The starting design is a nanobody directed at a DUF3240 domain-containing protein from the Rhizobium/Agrobacterium group.

Target sequence: MTHLIEILLPVTETFGQAVLGDIRSELTHRFGGVTLHVNAPAEGLWKDGREVETDSIVVVEVMTDEIDRGWWANYRKALEQRFSQEEIVIRASQVERL

Starting nanobody: EVQLVESGGGLVQAGGFLRLSCELRGSILSGYYMAWFRQAPGKEREFVAGMGKTIEYAEFVKGRFTISRDNAKSTVYLQMSSLKPEDTAIYFCARAFMPDPSNPEDWFLYWGRGTQVTVSS

Predicted starting complex, target first:
């Protein structure tokens, strides 16, 4: 079964670009490939003229046939330290590779 | 660009002391496993010491070397004492992409150029 792993990284003003480069290199080495998407800021949601801003999010994608949960738990903790975040979201979904 | 720059090597007599430094430029140390390797002429590169959540030493260290880091200065150290002629080698700093690698050299994507340590009898 193929899984799509998504790592949601909030945009930061410090060390973000070098750390993103590190993540690209690390995941490419382990999984053979990685895709980074910068989600465009969500267009404002208006209710009576109000705007709602969202942070920019970089989504890092990896496809893998197998999930080593111990490895991912350790990697998530490392990312939390690198980004100085209390919580980094990593999620998995099942996909069919065509 | 991520760079690792070693310094502090040199010529020292047996029983002597050296402190090696490894400055990381273009990135951070927090959240990364850092290690020292060495390579003597005609031998394979070998693990010396590593530091992430835990600290690990090769068996041949036998308490003579201490790894440490200063995240604010982006610098990793190897304090070497009771040096022996067998410690003569080029010492390399490396950064792993895993917080706790299981040991293989191929888990280290970034390497310094190395610093020469020569221990005379």
């Amino acid at each position: 079964m193929t899984h799509l792993i998504e790592i949601l990284l909030p945009v930061t003003e410090t060390f973000g670009q070098a750390v993103l480069g590190d993540i690209r290199s690390e995941l490419t080495h382990r999984f053979g490939g990685v895709t980074l998407h910068v989600n465009a800021p969500a267009e404002g949601l208006w209710k009576d003229g109000r705007e709602v801003e969202t942070d920019s999010i970089v989504v890092v994608e990896v496809m893998t046939d197998e999930i080593d949960r111990g490895w991912w738990a350790n990697y998530r903790k490392a990312l939390e330290q690198r980004f100085s975040q209390e919580e980094i979201v990593i999620r998995a979904s099942q996909v069919e590779r065509l | 660009e991520v760079q690792l720059v070693e310094s502090g090597g040199g010529l020292v007599q047996a029983g002597g002391f050296l402190r090696l430094s490894c400055e990381l430029r273009g990135s951070i140390l927090s959240g990364y496993y850092m290690a020292w390797f060495r390579q003597a002429p005609g031998k394979e590169r070998e693990f010396v010491a590593g530091m992430g959540k835990t600290i690990e030493y090769a068996e041949f260290v036998k308490g003579r070397f201490t790894i440490s880091r200063d995240n604010a200065k982006s610098t990793v150290y190897l304090q070497m004492s009771s040096l022996k002629p067998e410690d003569t080698a080029i010492y390399f700093c490396a950064r792993a992409f895993m917080p706790d690698p299981s040991n293989p050299e191929d888990w280290f994507l970034y390497w310094g150029r190395g610093t020469q340590v020569t221990v005379s009898s």

Residues are numbered sequentially along each chain, not by an antibody scheme. All structures and binding effects described here are computed, not measured.

The nanobody sits against a helical surface of the target, using CDR1 and CDR3. In CDR1, Ser27 hydrogen-bonds to target Asp22, Ile28 rests against target Phe15 and Val19, and the Gly31 backbone hydrogen-bonds to target Arg82. Binder Tyr32 lies against target Asp22 and Arg82 and hydrogen-bonds to both.

In CDR3, Arg95 forms a salt bridge with target Asp22. Binder Phe97 covers target Glu26, His29 and Arg30, while binder Leu109 meets target Ser25, Glu26 and His29. Binder Met98 leans on target Trp71, and the backbone of binder Asp106 hydrogen-bonds to target His29. Each variant is made from, and compared with, the best design so far, called the template.

## Variant 1

Tyr32→Glu in CDR1 is predicted to weaken binding. The tyrosine provides packing and hydrogen bonds to target Asp22 and Arg82, whereas the glutamate variant cannot be placed reliably. Glutamate could in principle pair with the arginine, but it gives up the ring and brings negative charge toward the aspartate. The template stays.

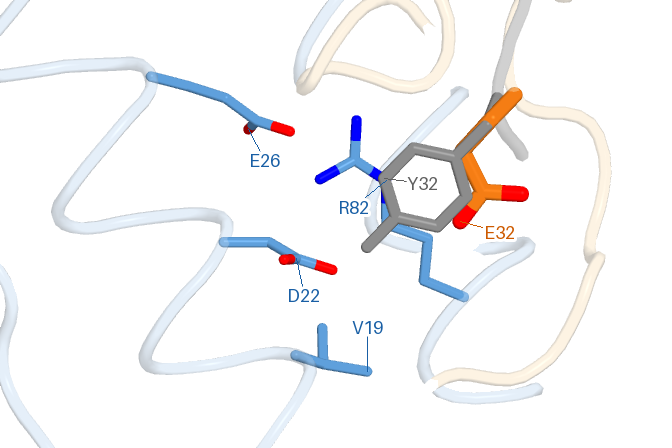
Tyr32→Glu laid onto the template's pose near target Asp22 and Arg82, with the old side chain gray, the new one orange and target residues blue. Only one of the repeated predictions is pictured each time, with dashes for its possible hydrogen bonds; the discussion ignores those that don't recur across predictions.

## Variant 2

Met98→Gly in CDR3 ranks far higher. The methionine's contact with target Trp71 goes, and glycine only grazes target Ala78, but its neighbors gain. Binder Pro99 now rests against target Lys77, and the backbones of binder Phe97 and Asp100 hydrogen-bond to target Arg82 and Gln81, respectively. Backbone bonds from binder Gly31 and Asp106 are lost. Removing the side chain probably lets the loop settle against the helix. This variant becomes the template.

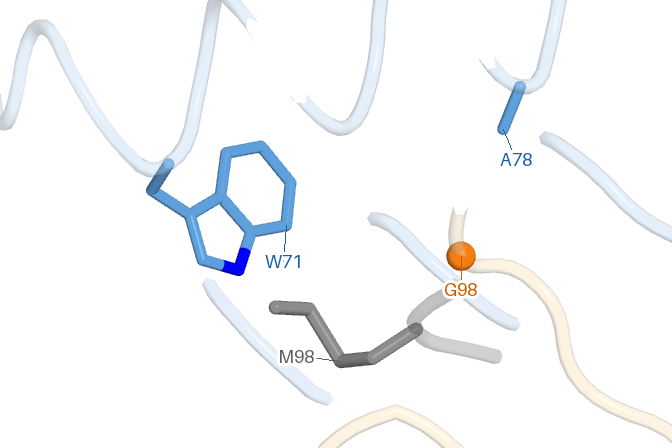
Met98→Gly beside target Trp71 and Ala78.

## Variant 3

Together, Tyr32→Arg and Arg95→Val are predicted to be severely damaging. Both original residues engage target Asp22, one by a hydrogen bond and the other by a salt bridge, and no dependable binding mode emerges without them. Moving the positive charge from CDR3 to CDR1 does not appear to compensate, though the two effects cannot be separated. Neither edit is kept.

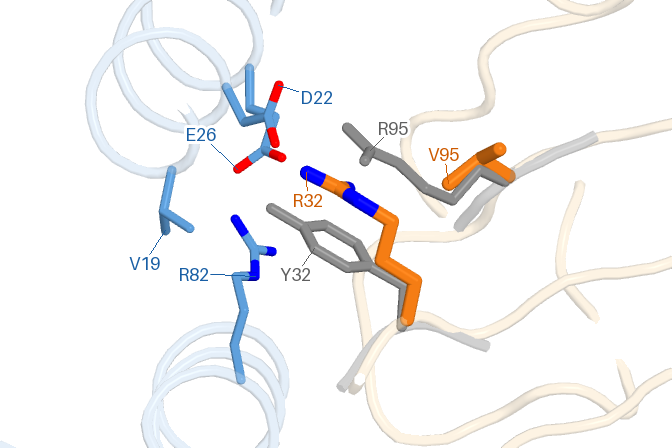
Tyr32→Arg and Arg95→Val laid onto the template's pose, with target Val19, Asp22, Glu26 and Arg82.

## Variant 4

Lys53→Pro in CDR2 with Gly98→Met in CDR3 ranks lower. Proline loses the lysine's faint contact with target Gln81, and the restored methionine lies against target Asn74. The nanobody shifts and regains some starting contacts, but binder Pro99 leaves target Asn74 and Lys77, and binder Asp100 releases target Gln81. This largely reverses the loop changes of variant 2, consistent with a preference for glycine, although the proline may contribute. The template is unchanged.

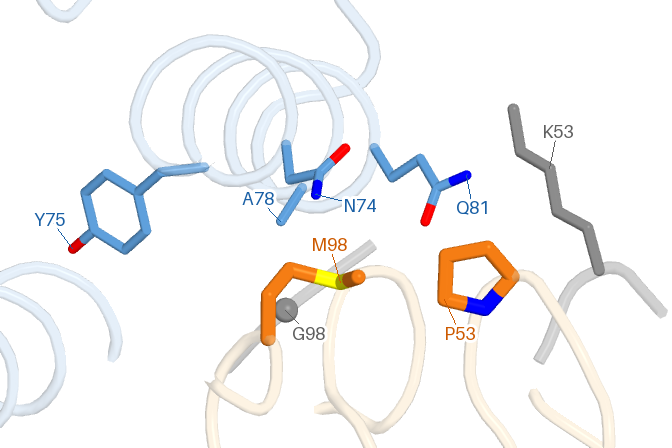
Gly98→Met and Lys53→Pro near target Asn74, Tyr75, Ala78 and Gln81.

## Variant 5

Phe97→Leu in CDR3 is expected to reduce affinity sharply. In the template, the ring lies against target Glu26 and Tyr75, and the residue's backbone hydrogen-bonds to target Arg82. With leucine, the placement of the complex becomes uncertain. This particular arrangement of the loop may depend on the broad, flat ring, so phenylalanine stays.

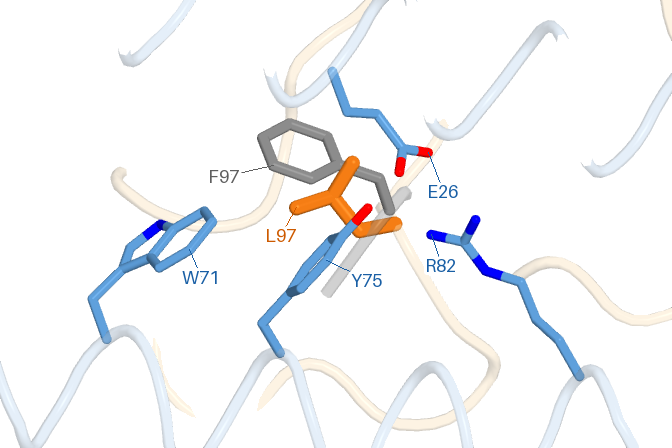
Phe97→Leu among target Glu26, Trp71, Tyr75 and Arg82.

## Variant 6

Asp100→Pro in CDR3 is predicted to be damaging. The aspartate's backbone hydrogen-bonds to target Gln81, while proline makes no lasting contact. The nanobody repositions, recovering the backbone bonds of binder Gly31 and Asp106 but losing contacts from binder Ser27, Phe97 and Pro99. Proline lacks an amide hydrogen and restricts the backbone, either of which could disturb this loop. The edit is dropped.

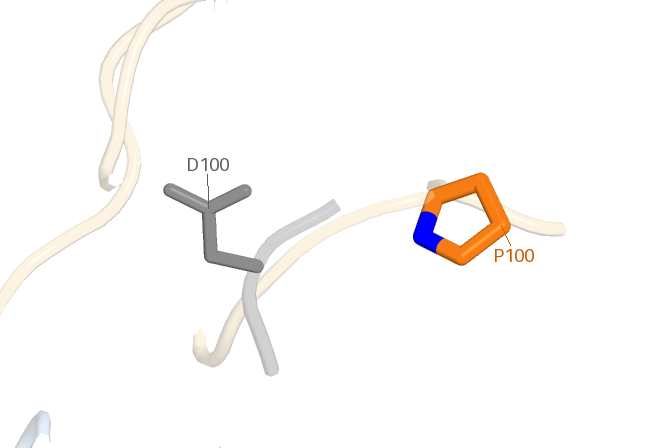
Asp100→Pro with the template laid onto the new pose and no target residue near enough to draw.

## Variant 7

The pair Tyr32→Ile and Leu109→Tyr ranks far lower. It removes the tyrosine bridging target Asp22 and Arg82 and enlarges the CDR3 residue lying against target Ser25, Glu26 and His29. No trustworthy complex results. Isoleucine cannot replace the hydroxyl's hydrogen bond, and the new ring may crowd the helix, but either edit could be responsible. The template stands.

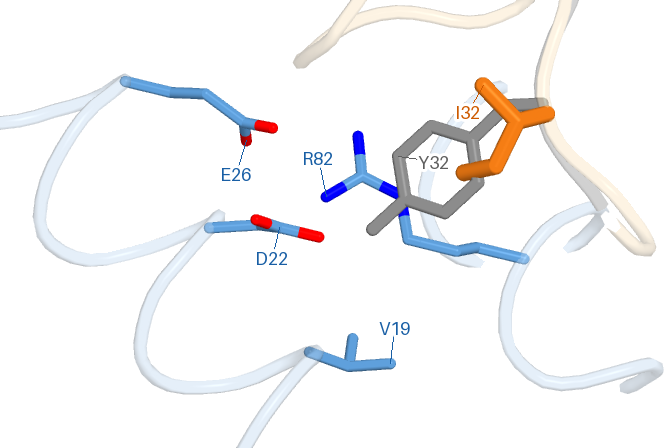
Tyr32→Ile laid onto the template's pose near target Val19, Asp22, Glu26 and Arg82.

## Variant 8

Ser27→Arg with Asp100→Tyr is predicted to weaken binding greatly. In the template, the serine hydrogen-bonds to target Asp22 and the aspartate's backbone to target Gln81; the variant has no well-defined position on the target. Arginine might seem suited to Asp22, but binder Arg95 already pairs with it. The added bulk in either loop may be hard to accommodate, and both edits are discarded.

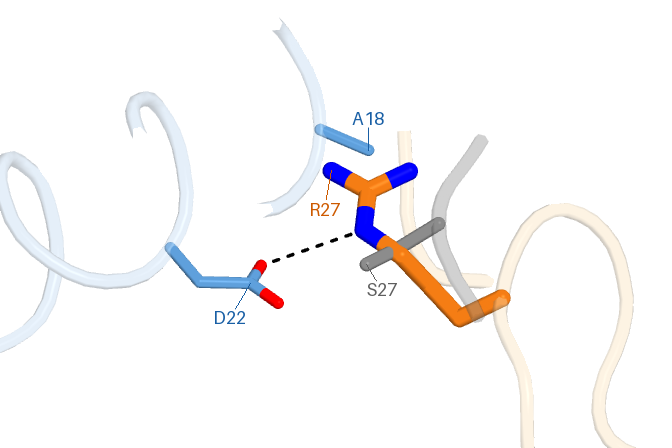
Ser27→Arg beside target Ala18 and Asp22.

## Variant 9

Combining Tyr33→Ala in CDR1 with Lys53→Ser in CDR2 is expected to enhance affinity. Binder position 33 has no consistent target contact before or after. Serine nestles against target Asn74, where lysine only brushed target Gln81, while binder Asp100 loses its backbone bond to Gln81. A short polar side chain may let CDR2 approach more closely, but removing the tyrosine could also help indirectly. Both edits enter the template.

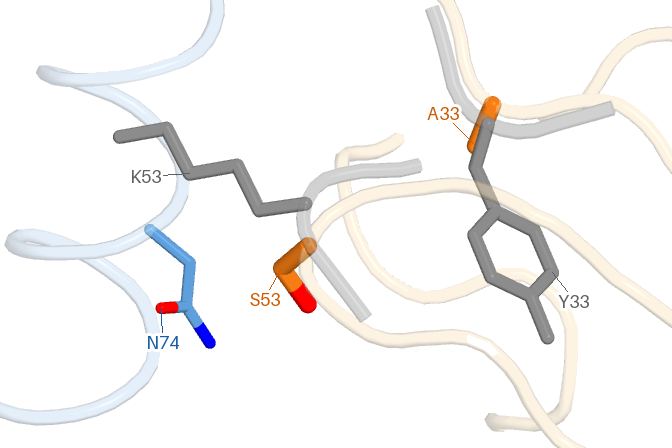
Lys53→Ser and Tyr33→Ala near target Asn74, with the previous template laid onto the new pose.

## Variant 10

Ser53→Phe plus Phe97→Leu ranks much lower. The new CDR2 ring extends the serine's contact with target Asn74 to Tyr75. Leucine retains the contacts with target Glu26 and His29 that Phe97 makes in this template, and adds target Ser25. However, the nanobody moves, and binder Pro99 comes away from target Asn74. The bulky ring may displace CDR3, though its role is not isolated. The template is retained.

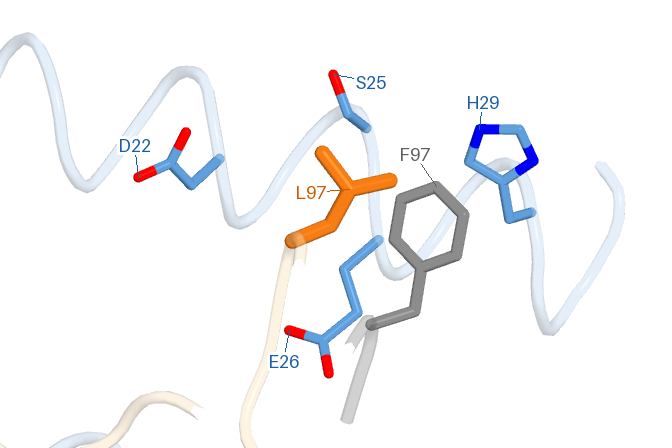
Phe97→Leu with target Asp22, Ser25, Glu26 and His29.

## Variant 11

Gly31→Thr and Phe97→Tyr are jointly predicted to be very damaging. The glycine's backbone hydrogen-bonds to target Gln81 and Arg82, whereas threonine only skims target Val19 and Arg82. Tyrosine keeps contact with target Glu26, trades His29 for Tyr75, and gains a backbone bond to Arg82. A branched side chain at binder position 31 plausibly holds CDR1 away from the helix, though the tyrosine may share the cost. Neither edit carries forward.

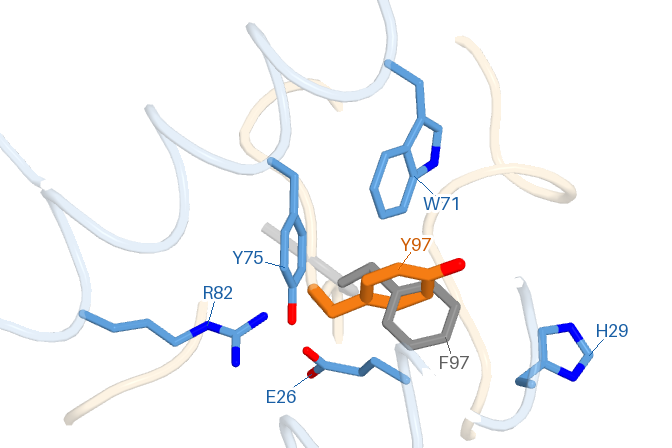
Phe97→Tyr near target Glu26, His29, Tyr75 and Arg82, with the template laid onto the new pose.

## Variant 12

Ser53→Asn with Asp106→Glu is expected to reduce affinity. Asparagine replaces the serine's packing against target Asn74 with a hydrogen bond to that residue's backbone. In CDR3, the aspartate only grazes target Trp71, while the longer glutamate hydrogen-bonds to it and forms a salt bridge with target Arg30. These contacts look favorable and do not explain the outcome. The template stays as it is.

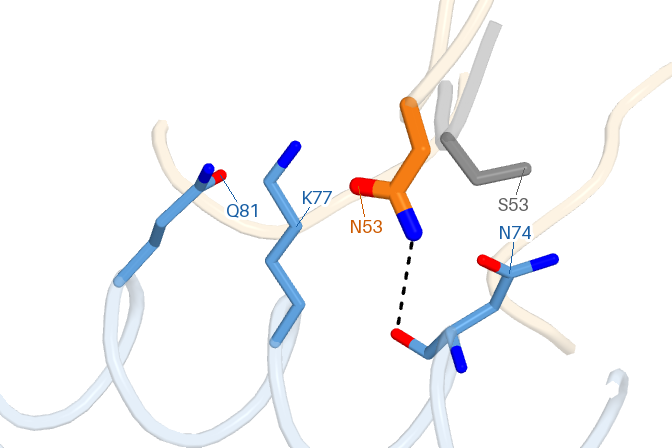
Ser53→Asn beside target Asn74, Lys77 and Gln81.

## Variant 13

Phe97→Leu with Trp107→Asp, both in CDR3, is predicted to strengthen binding. Leucine preserves the packing against target Glu26 and His29. The tryptophan has no persistent target contact, but aspartate hydrogen-bonds to target His29, whose ring is a good partner for a carboxylate. Since Leu97 also appears in two much poorer variants, its value seems to depend on its surroundings. The new bond may be what helps, though Asp107 is not tested alone. The pair joins the template.

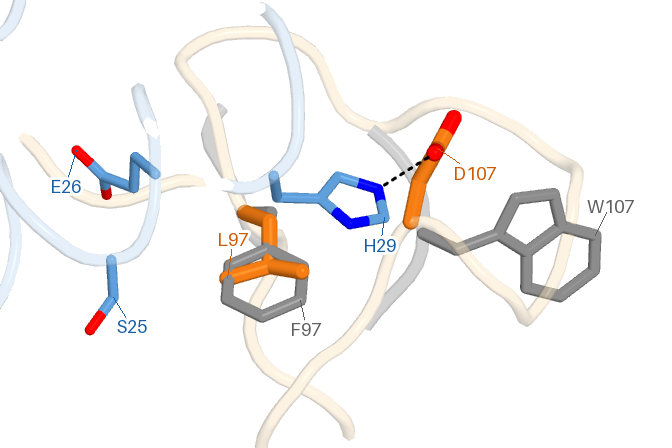
Phe97→Leu and Trp107→Asp near target Ser25, Glu26 and His29.

## Variant 14

Pro104→Ala and Leu109→Asp in CDR3 are together predicted to be advantageous. Neither position holds a stable target contact before or after, as binder Leu109 has by now left the helix it touched earlier. The contacts therefore offer no explanation, although a change in loop shape or flexibility is possible. Both edits are carried forward.

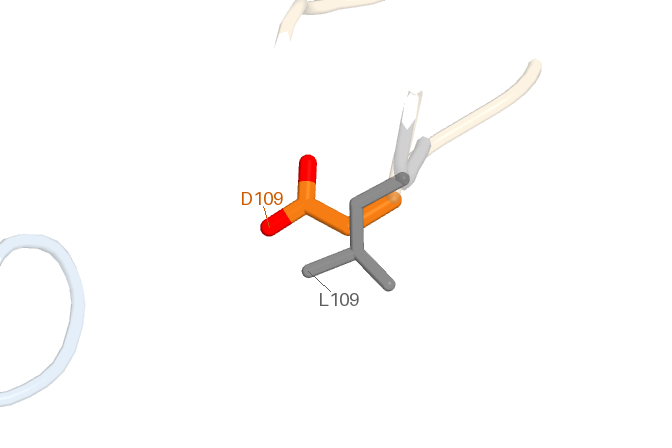
Leu109→Asp, with no target residue close enough to be drawn.

## Variant 15

Gly31→Ile with Pro99→Gly ranks far below the template. The edits affect the CDR1 backbone that bonds to target Gln81 and Arg82, and the CDR3 proline seated against target Trp71, Asn74 and Tyr75. The variant finds no convincing fit. Isoleucine may obstruct the close approach of CDR1, while glycine removes both a compact nonpolar ring and its stiffening effect. Both are set aside.

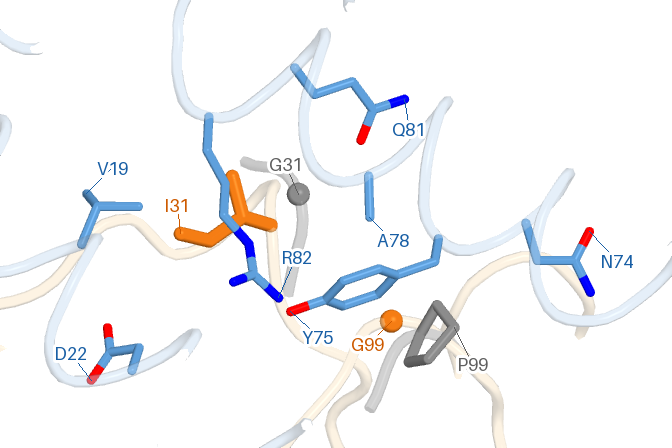
Gly31→Ile and Pro99→Gly laid onto the template's pose, with target Asn74, Tyr75, Gln81 and Arg82.

## Variant 16

A large loss of affinity is expected from Gly31→Gln with Asp100→Thr. In the template, the glycine's backbone bonds to target Gln81 and Arg82, and the aspartate now hydrogen-bonds to target Asn74. The variant's binding geometry is unresolved. Every replacement of Gly31 so far accompanies a steep drop, suggesting little room for a side chain, but each comes with a second edit. The template holds.

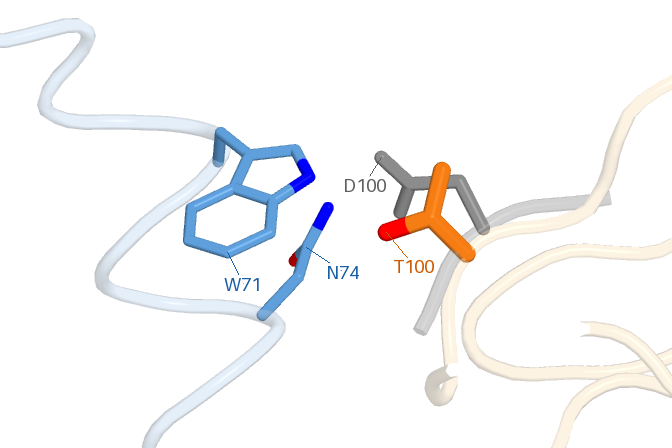
Asp100→Thr laid onto the template's pose near target Trp71 and Asn74.

## Variant 17

Ile28→Thr in CDR1 with Ala96→Gly in CDR3 is predicted to be tolerated, ranking about level with the template. The smaller, more polar threonine gives up the isoleucine's contacts with target Phe15 and Arg82. Glycine, like alanine, only brushes target Glu26. The Ile28 contacts seem dispensable, unless the glycine offsets their loss. With no clear gain, the template remains.

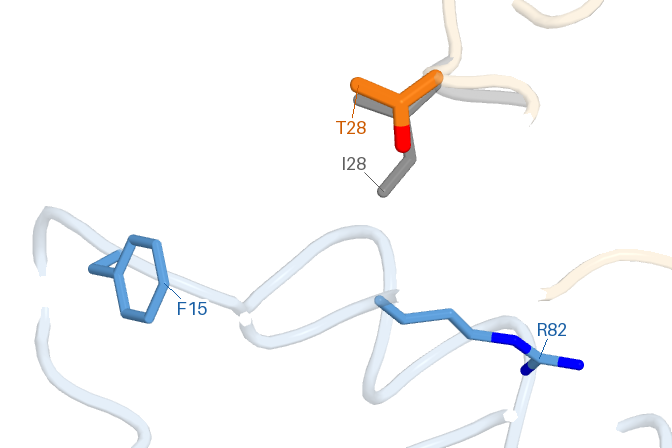
Ile28→Thr beside target Phe15 and Arg82.

## Variant 18

Arg95→Thr in CDR3 is predicted to weaken binding drastically. The arginine forms the salt bridge with target Asp22, and with threonine the nanobody cannot be positioned with confidence. Threonine is short and uncharged, so this single edit supports the inference from variant 3 that a long, positive side chain matters here. Arginine is kept.

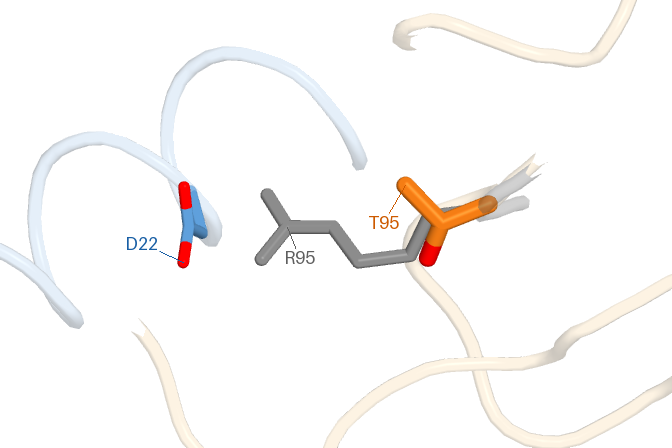
Arg95→Thr laid onto the template's pose beside target Asp22.

## Variant 19

Gly98→Ala with Pro99→Asn ranks much lower. In the template, the glycine passes lightly by target Glu26 while the proline fits against target Trp71, Asn74 and Tyr75. No reliable arrangement is found for the variant. Alanine may crowd the bend in CDR3, and polar asparagine is probably a poor substitute for proline beside aromatic rings, though their effects are not separated. Neither edit is adopted.

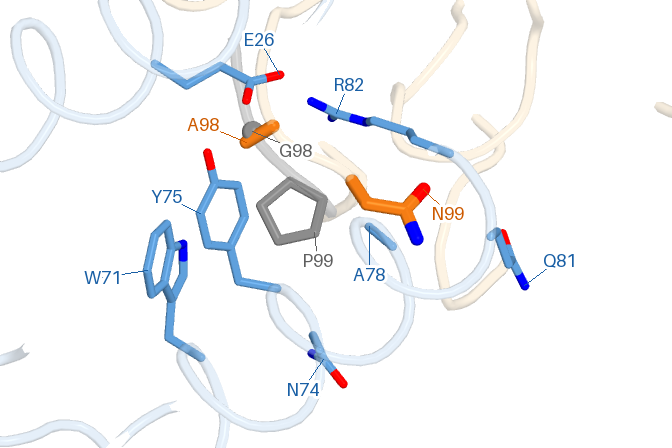
Pro99→Asn and Gly98→Ala laid onto the template's pose, with target Glu26, Trp71, Asn74 and Tyr75.

## The resulting design

The best design overall is variant 14, which ranks far above the start and has a confidently predicted interface. It carries Tyr33→Ala, Lys53→Ser, Phe97→Leu, Met98→Gly, Pro104→Ala, Trp107→Asp and Leu109→Asp.

Final nanobody: EVQLVESGGGLVQAGGFLRLSCELRGSILSGYAMAWFRQAPGKEREFVAGMGSTIEYAEFVKGRFTISRDNAKSTVYLQMSSLKPEDTAIYFCARALGPDPSNAEDDFDYWGRGTQVTVSS

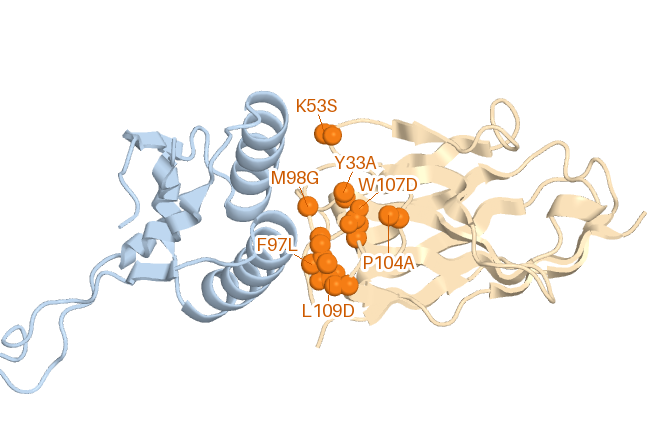
The whole final complex, with the target pale blue, the binder pale orange and side chains that differ from the start as orange spheres.

## What the target wants

The predictions favor a binder anchored at target Asp22 and Arg82. Binder Arg95 supplies a long, positive partner for the aspartate, and binder Tyr32 adds a hydrogen bond to it while laying its ring against both residues. Nearby, glycine appears best at binder position 31, where the backbone bonds to target Gln81 and Arg82.

Around target Trp71, Asn74 and Tyr75, the predictions favor compact residues. Binder Gly98 seems to let CDR3 settle, Pro99 provides the packing, and Asp100 and the small CDR2 residue Ser53 hydrogen-bond to target Asn74. Against target Ser25, Glu26 and His29, binder position 97 suits a nonpolar side chain, with leucine favored only in the designs where Asp107 also bonds to His29.

The predictions argue against replacing Arg95 or Tyr32, adding a side chain at binder position 31 or 98, enlarging Ser53, removing Pro99 or putting proline at position 100. Several of these cautions rest on paired edits and are correspondingly less certain. New contacts alone do not ensure better predicted binding, and an edit's value can change as the residues around it change.